A tyrosine on a loop stood out from the otherwise helical binding site of the target, a DUF4296 domain-containing protein from Fluviicola. The binder was a nanobody (VHH). Every structure and binding effect described here was computed, not measured.

Target sequence: MKIILFIALLVLTQSCHDGLEGLQKPDNLIPKTEMIDLMTDIYILEAHISNTYTTVNRYYKVMNASGRAYLKSKNITEKQYEDSYIYYNGTKEEFKFIIDKVQENLQKKSIEMQKKS

Starting nanobody: EVQLVESGGGLVQPGGSLRLSCAASGFTSDINMESWVRQAPGKGLEWVATIIEDVDFIDYVDSVKGRFTISRDNAKKSLYLQMNSLRAEDTAVYYCAKGEDVTGLREYRGQGTLVTVSS

Modelled complex:
Amino acid sequence: MKIILFIALLVLTQSCHDGLEGLQKPDNLIPKTEMIDLMTDIYILEAHISNTYTTVNRYYKVMNASGRAYLKSKNITEKQYEDSYIYYNGTKEEFKFIIDKVQENLQKKSIEMQKKS
Amino acid sequence: EVQLVESGGGLVQPGGSLRLSCAASGFTSDINMESWVRQAPGKGLEWVATIIEDVDFIDYVDSVKGRFTISRDNAKKSLYLQMNSLRAEDTAVYYCAKGEDVTGLREYRGQGTLVTVSS
């Protein structure tokens, strides 16, 4: 099983695990601004795949493959993304800021797609 | 600008074979997630197959497994669907589909190519 799907599931299970101070910054931390863009794109990709592939098993397979292809296209390793995600998720102030920006980006893109369809 | 053009459809007897082609132009994305979908007369769209070449991923709807093969030629930027052992239920307009960018937010389909499987 590939890291992209586990990252989505890990958010739900890891958010209470170690939300305290003391997480070490990874060596190749993705800058916050870039992380917001990556998470926005991945969220959109997940929504598209969920809408297209309605069985759980097929969704799981396609999302794993699509997520790997996406990160490869950005020259970001799966480990780098996972480590960065865990770091930001463990710092509640930064996580809230990132999620708020991701939600703002998603709303903007949704409006743009309505105007184009 | 962005174009997808399907070809290779036609009339074929049950048990026969056809090879569909899809030529893509004007796309700027590095991601090669490409699909075939079909629409039988009076029905909705049905997903048939997906290929994500960069990570060696291929999947099919169960009804065509073992009979259809999706493939891509990166040099020609062309997508293919080899259809063998065709059945009447495979009669449909076949479309290739590709997203403009890595997220699939803006997905394009061509005008389609008709496949008729009949005696």

Residues are numbered sequentially along each chain, not by an antibody scheme. The tyrosine, target Y53, lay against binder M33 and W47 and formed a hydrogen bond with binder T50. CDR2 ran along the target's helical surface from R58 to K72, CDR1 touched it at A69, and CDR3 reached target D41, I44, Y70 and M113. Each variant was compared with its parent, the best design up to that point.

## I31F in CDR1

Binder I31, which rested on target A69, was replaced by phenylalanine. The variant came out ahead in the prediction and became the parent. F31 kept A69 and added target L45, S66 and Y70, while binder T103 lost its contact with target D41. The ring probably covered a largely nonpolar patch that isoleucine could not span.

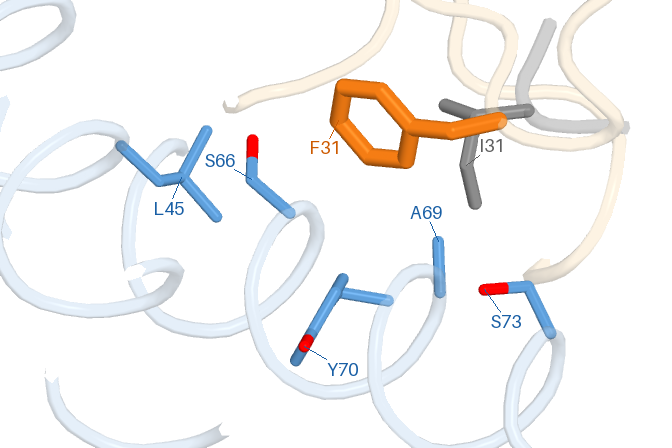
I31F, with the old side chain in gray, the new one in orange, and target L45, S66, A69, Y70 and S73 in blue. In every panel, a dashed line is a polar contact in that particular model; only those that persist from model to model count as bonds in the text.

## D59L in CDR2

Binder D59 formed salt bridges with target R58 and K61, and D59L put a nonpolar side chain of similar shape in its place. Computed binding went down sharply, so the parent stayed. The variant could not be placed reliably on the target, leaving no contacts to inspect. Presumably the basic residues needed a polar partner, which leucine could not provide.

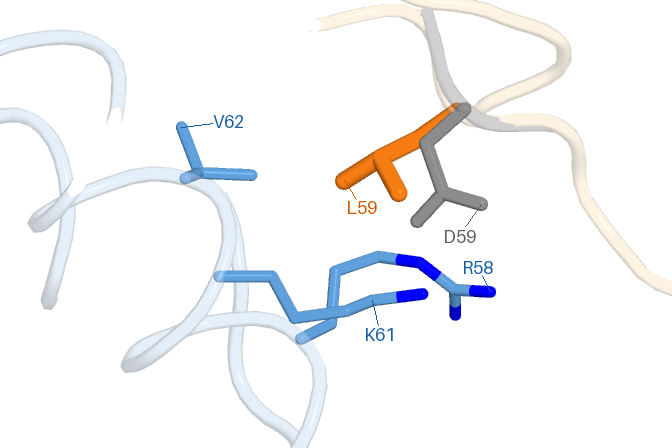
D59L laid onto the parent's pose, beside target R58, K61 and V62.

## V55T in CDR2

V55T exchanged a methyl for a hydroxyl where the binder lay against target A65, R68 and A69. The calculation strongly disfavored it, and valine was kept. No trustworthy bound arrangement emerged. Threonine is nearly the size of valine, so the likely cost was pressing a polar group against the alanines.

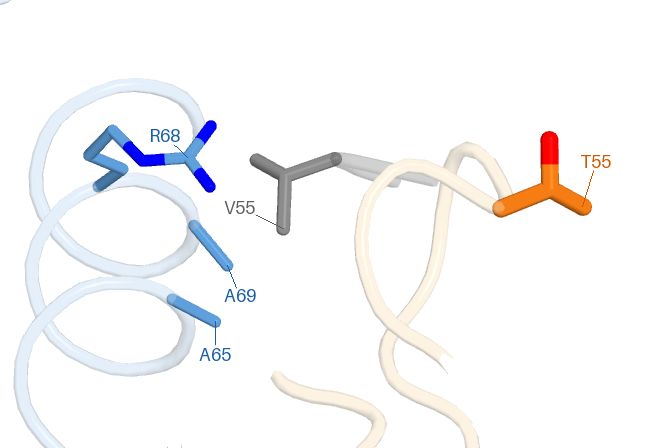
V55T superimposed on the parent's pose, with target A65, R68 and A69.

## G104L in CDR3

Binder G104 had no consistent contact with the target, and G104L gave it a bulky side chain. Predicted binding was essentially unchanged, and the substitution was not retained. The leucine did reach target L45 and H48. The contacts do not explain why that brought no benefit.

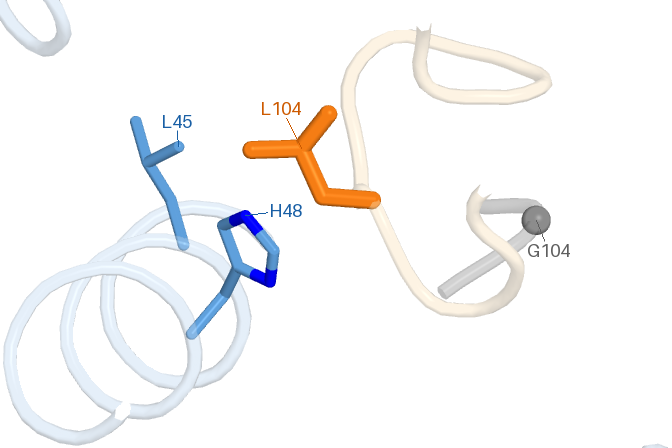
G104L near target L45 and H48, with the old binder laid onto the new pose.

## D101I in CDR3

Binder D101, also without a lasting target contact, was changed to isoleucine. This was predicted to boost binding, and the parent became I31F+D101I. I101 settled against target D41 and Y70, as binder V102 gave up Y70. Binder D30 also picked up target S73, and binder L105 reached target H48. The gain may have come from added packing, from removing a negative charge near target D41, or from both.

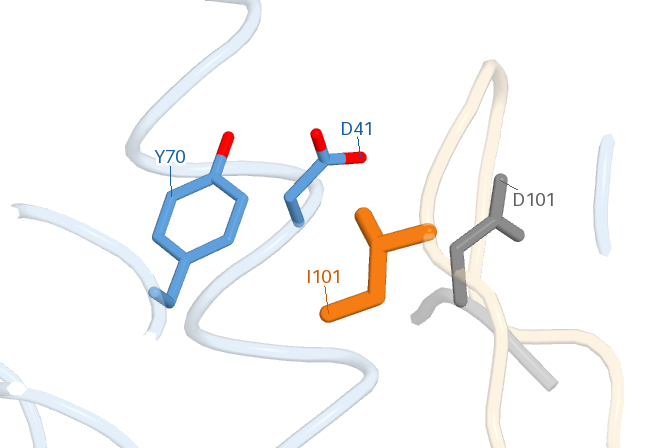
D101I with target D41 and Y70.

## G99I in CDR3

G99I placed an isoleucine near the base of CDR3, where the glycine had made no regular contact with the target. Computed binding went up, making I31F+D101I+G99I the parent. The new side chain leaned on target H48. It plausibly filled empty space beside the histidine ring, and it may also have made the loop less flexible.

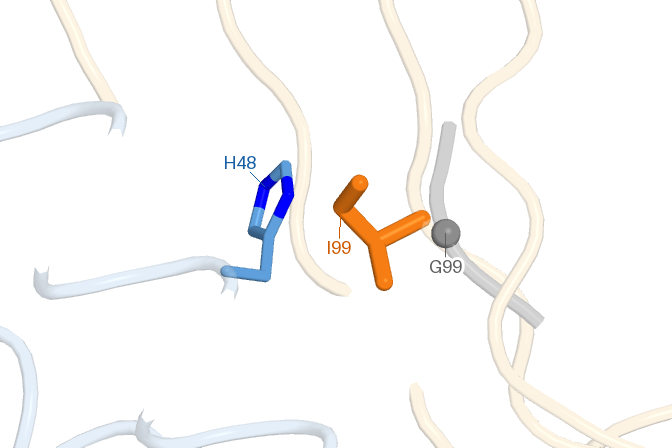
G99I with target H48.

## D59N in CDR2

D59N put a neutral amide in place of the binder carboxylate that paired with target R58 and K61. The variant came out behind in the prediction and was set aside. N59 formed a hydrogen bond with R58, but the salt bridges were gone. Together with D59L, this suggested that polarity preserved part of the interaction and that the full contribution required the charge.

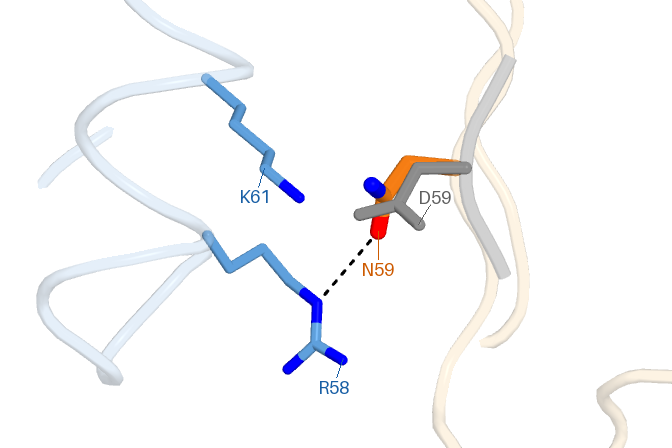
D59N with target R58 and K61.

## F31S in CDR1

Binder F31, lying across target L45, S66, A69 and Y70, was changed to serine. The substitution was predicted to diminish binding greatly, so F31 remained. Serine only grazed target A69 and S73, and binder D30, I101 and L105 lost target S73, L45 and H48, respectively. New contacts from binder W47 to target T52 and Y53, and from binder I101 to target A69, did not compensate. The ring had probably both covered the patch and supported the packing around it.

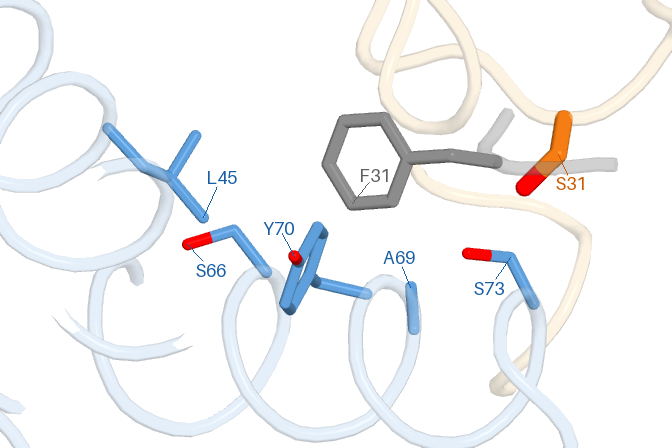
F31S among target L45, S66, A69, Y70 and S73.

## F31W in CDR1

F31W set a larger aromatic ring where the binder's phenylalanine met target L45, S66, A69 and Y70. It was disfavored by the calculation, and the parent stood. Tryptophan kept L45, A69 and Y70 but traded S66 for S73. Meanwhile binder D30 lost target S73, and binder L105 lost target L45. The space seemed sized for phenylalanine, with isoleucine and serine underfilling it and tryptophan displacing its neighbors.

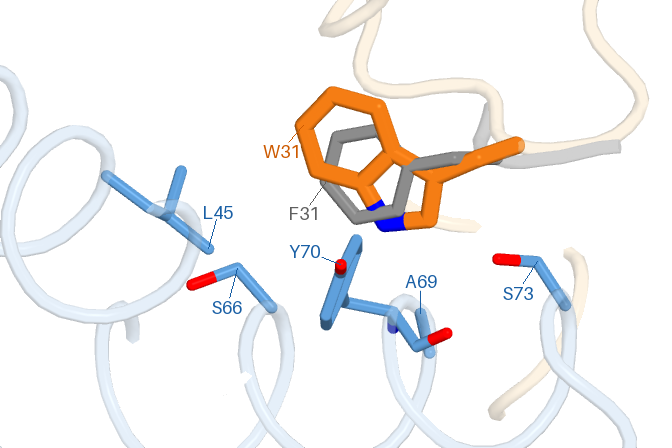
F31W among target L45, S66, A69, Y70 and S73.

## V55D in CDR2

V55D introduced a negative charge where the binder's valine touched target A65, R68 and A69. Computed binding went down, and the variant was dropped. The aspartate stayed on A65 and formed a salt bridge with R68, but it left A69, and the backbone hydrogen bond from binder D54 to target K72 disappeared. As with threonine, a polar group appeared to suit this surface poorly, though the salt bridge may have softened the penalty.

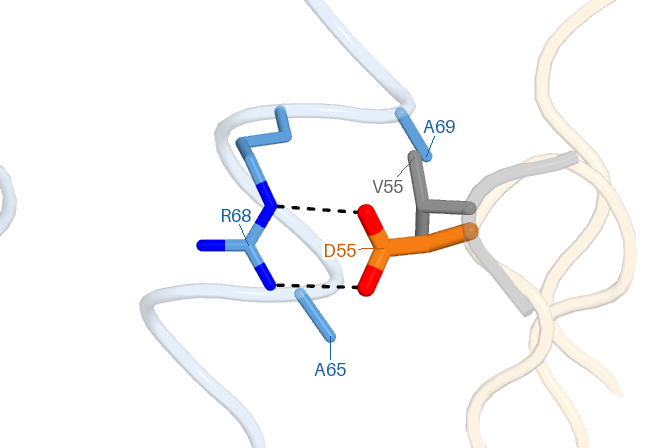
V55D with target A65, R68 and A69.

## D30Q in CDR1

Binder D30, which sat against target S73, was replaced by the longer, neutral glutamine. The prediction put the variant level with the parent, which was retained. Q30 touched the same serine, suggesting that this contact did not depend on charge.

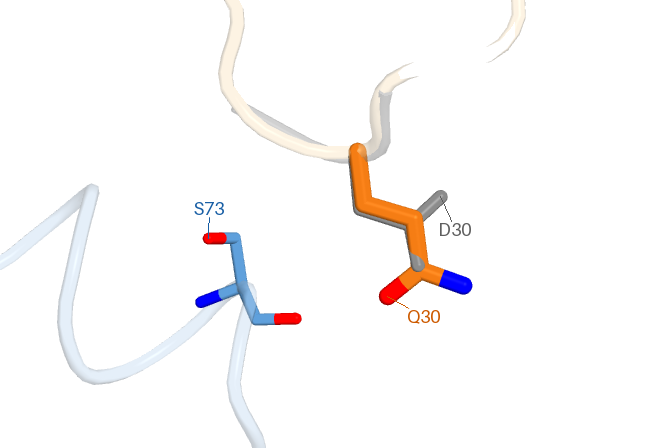
D30Q beside target S73.

## I52E in CDR2

Binder I52 was in contact with target A65 and S66, and I52E made it a glutamate. This variant came out far behind in the prediction and went no further. Its placement on the target was too uncertain to describe. A carboxylate there would probably have had to shed water against small, uncharged residues that offered little in return.

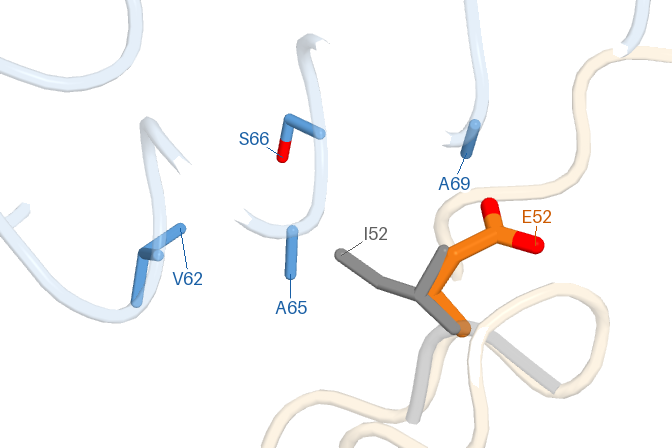
I52E laid onto the parent's pose, with target V62, A65, S66 and A69.

## G104I in CDR3

In this parent, binder G104 just brushed target K109. Changing it to isoleucine left computed binding about where it was, and glycine stayed. I104 lay against target K109 and M113, a different surface from the one leucine had reached in an earlier parent. Neither side chain helped, perhaps because the extra packing was offset by the cost of adjusting the loop.

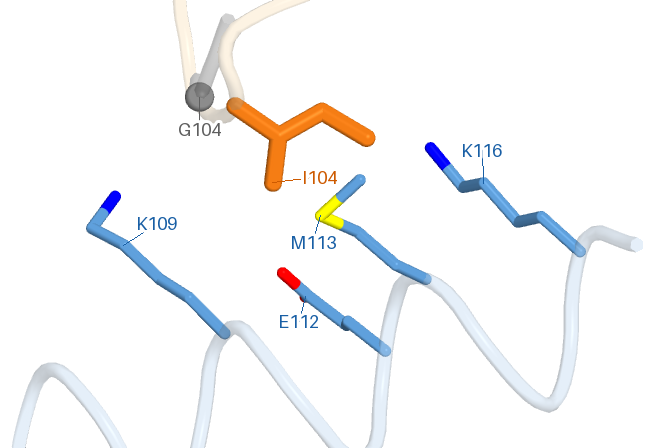
G104I with target K109, E112, M113 and K116.

## D30L in CDR1

D30L put a nonpolar side chain in place of the binder aspartate next to target S73. The calculation showed no real preference, so D30 was kept. Leucine met S73 just as aspartate and glutamine had, which pointed to a tolerant position at the rim of the interface.

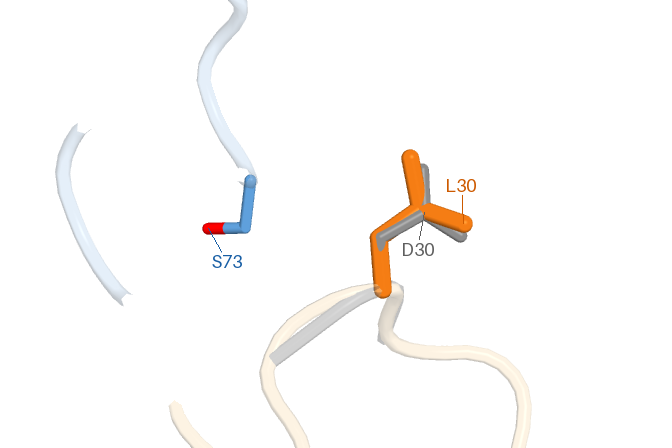
D30L beside target S73.

## I99K in CDR3

Binder I99, resting on target H48, was changed to lysine. This was predicted to diminish binding and was not carried forward. Lysine still reached H48, but binder I101 lost target L45. Merely touching the histidine was apparently not enough, and a branched, nonpolar side chain may have supported the local packing better than either glycine or a flexible, charged one.

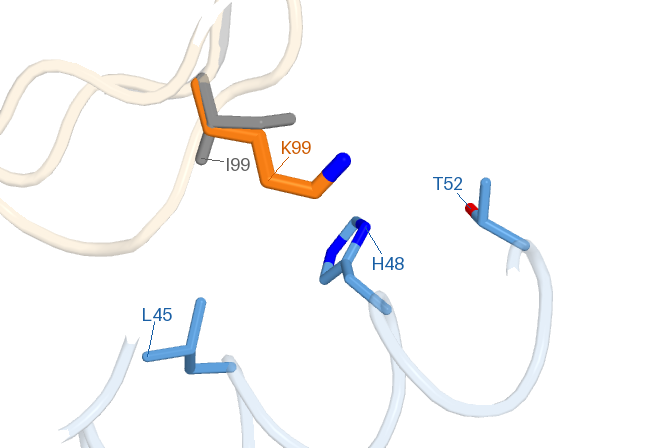
I99K with target L45, H48 and T52.

## D56N in CDR2

D56N neutralized a binder aspartate that had no persistent contact with the target. Predicted binding held steady, and the parent was unchanged. The asparagine made no such contact either, so the position probably lay too far from the target for its charge to matter.

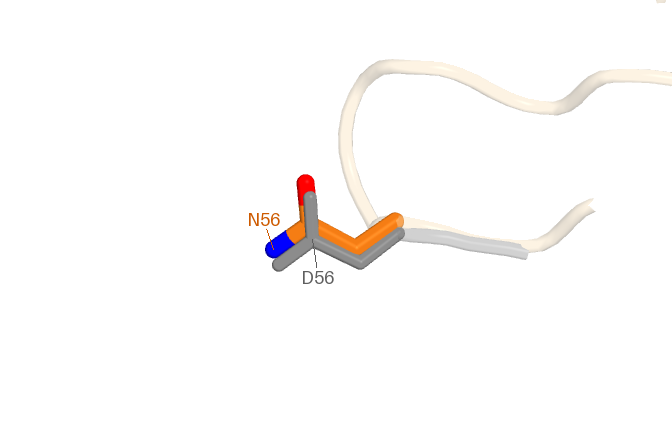
D56N, with no target residue close enough to be drawn.

## D54N in CDR2

Binder D54, whose backbone formed a hydrogen bond with target K72, was changed to asparagine. The variant came out about even in the prediction and was not adopted. N54 kept that bond, rested on target A69 and hydrogen-bonded to the alanine's backbone. The K72 bond presumably worked with either side chain, while the added bond may only have replaced one to water.

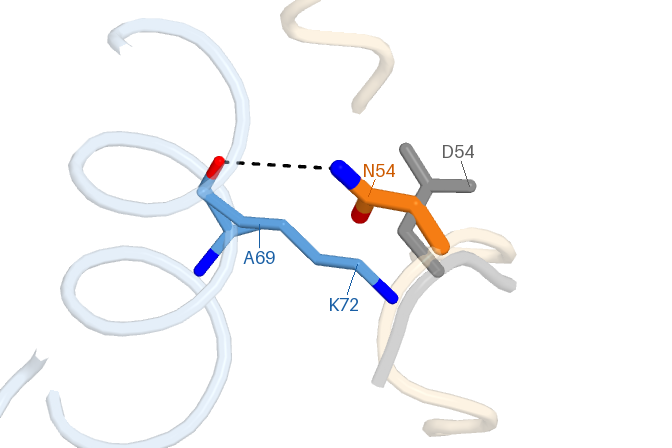
D54N with target A69 and K72.

## The best design

The best design overall was I31F+D101I+G99I, which came out far ahead of the start in the prediction. Its interface was modelled with moderate confidence.

Final nanobody: EVQLVESGGGLVQPGGSLRLSCAASGFTSDFNMESWVRQAPGKGLEWVATIIEDVDFIDYVDSVKGRFTISRDNAKKSLYLQMNSLRAEDTAVYYCAKIEIVTGLREYRGQGTLVTVSS

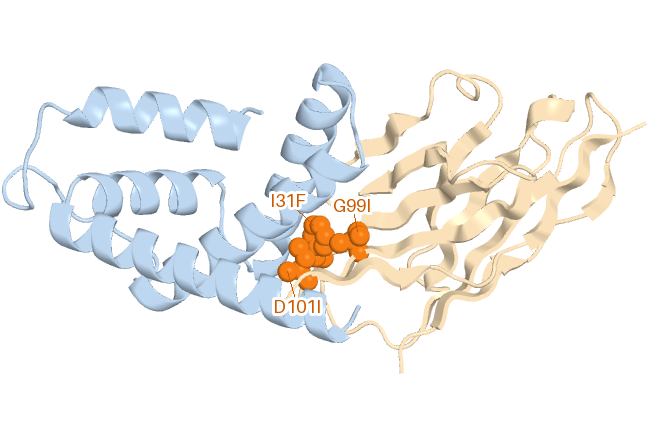
The whole final complex, with the target in pale blue, the binder in pale orange, and the side chains that differ from the start (F31, I99 and I101) as orange spheres.

## What this target wants from a binder

The predictions favored well-fitted nonpolar side chains over the target surface around L45, H48 and Y70. On the binder, that meant phenylalanine at 31 in preference to serine, isoleucine or tryptophan, isoleucine at 99 against target H48, and isoleucine at 101 against target D41, L45 and Y70.

In CDR2, they favored keeping I52 and V55 nonpolar over target A65, S66 and A69, and keeping a negative charge at 59 opposite target R58 and K61. Binder M33, W47 and T50 around target Y53, binder F57 over target V62, and binder D62 at target R58 also belonged to the modelled interface but were never varied.

The changes to avoid, by these calculations, were polar or charged groups at binder 52, 55 and 99, a mismatch in size at 31, and loss of the charge at 59. The substitutions tried at binder 30, 54, 56 and 104 made little difference to predicted binding, even when they added contacts.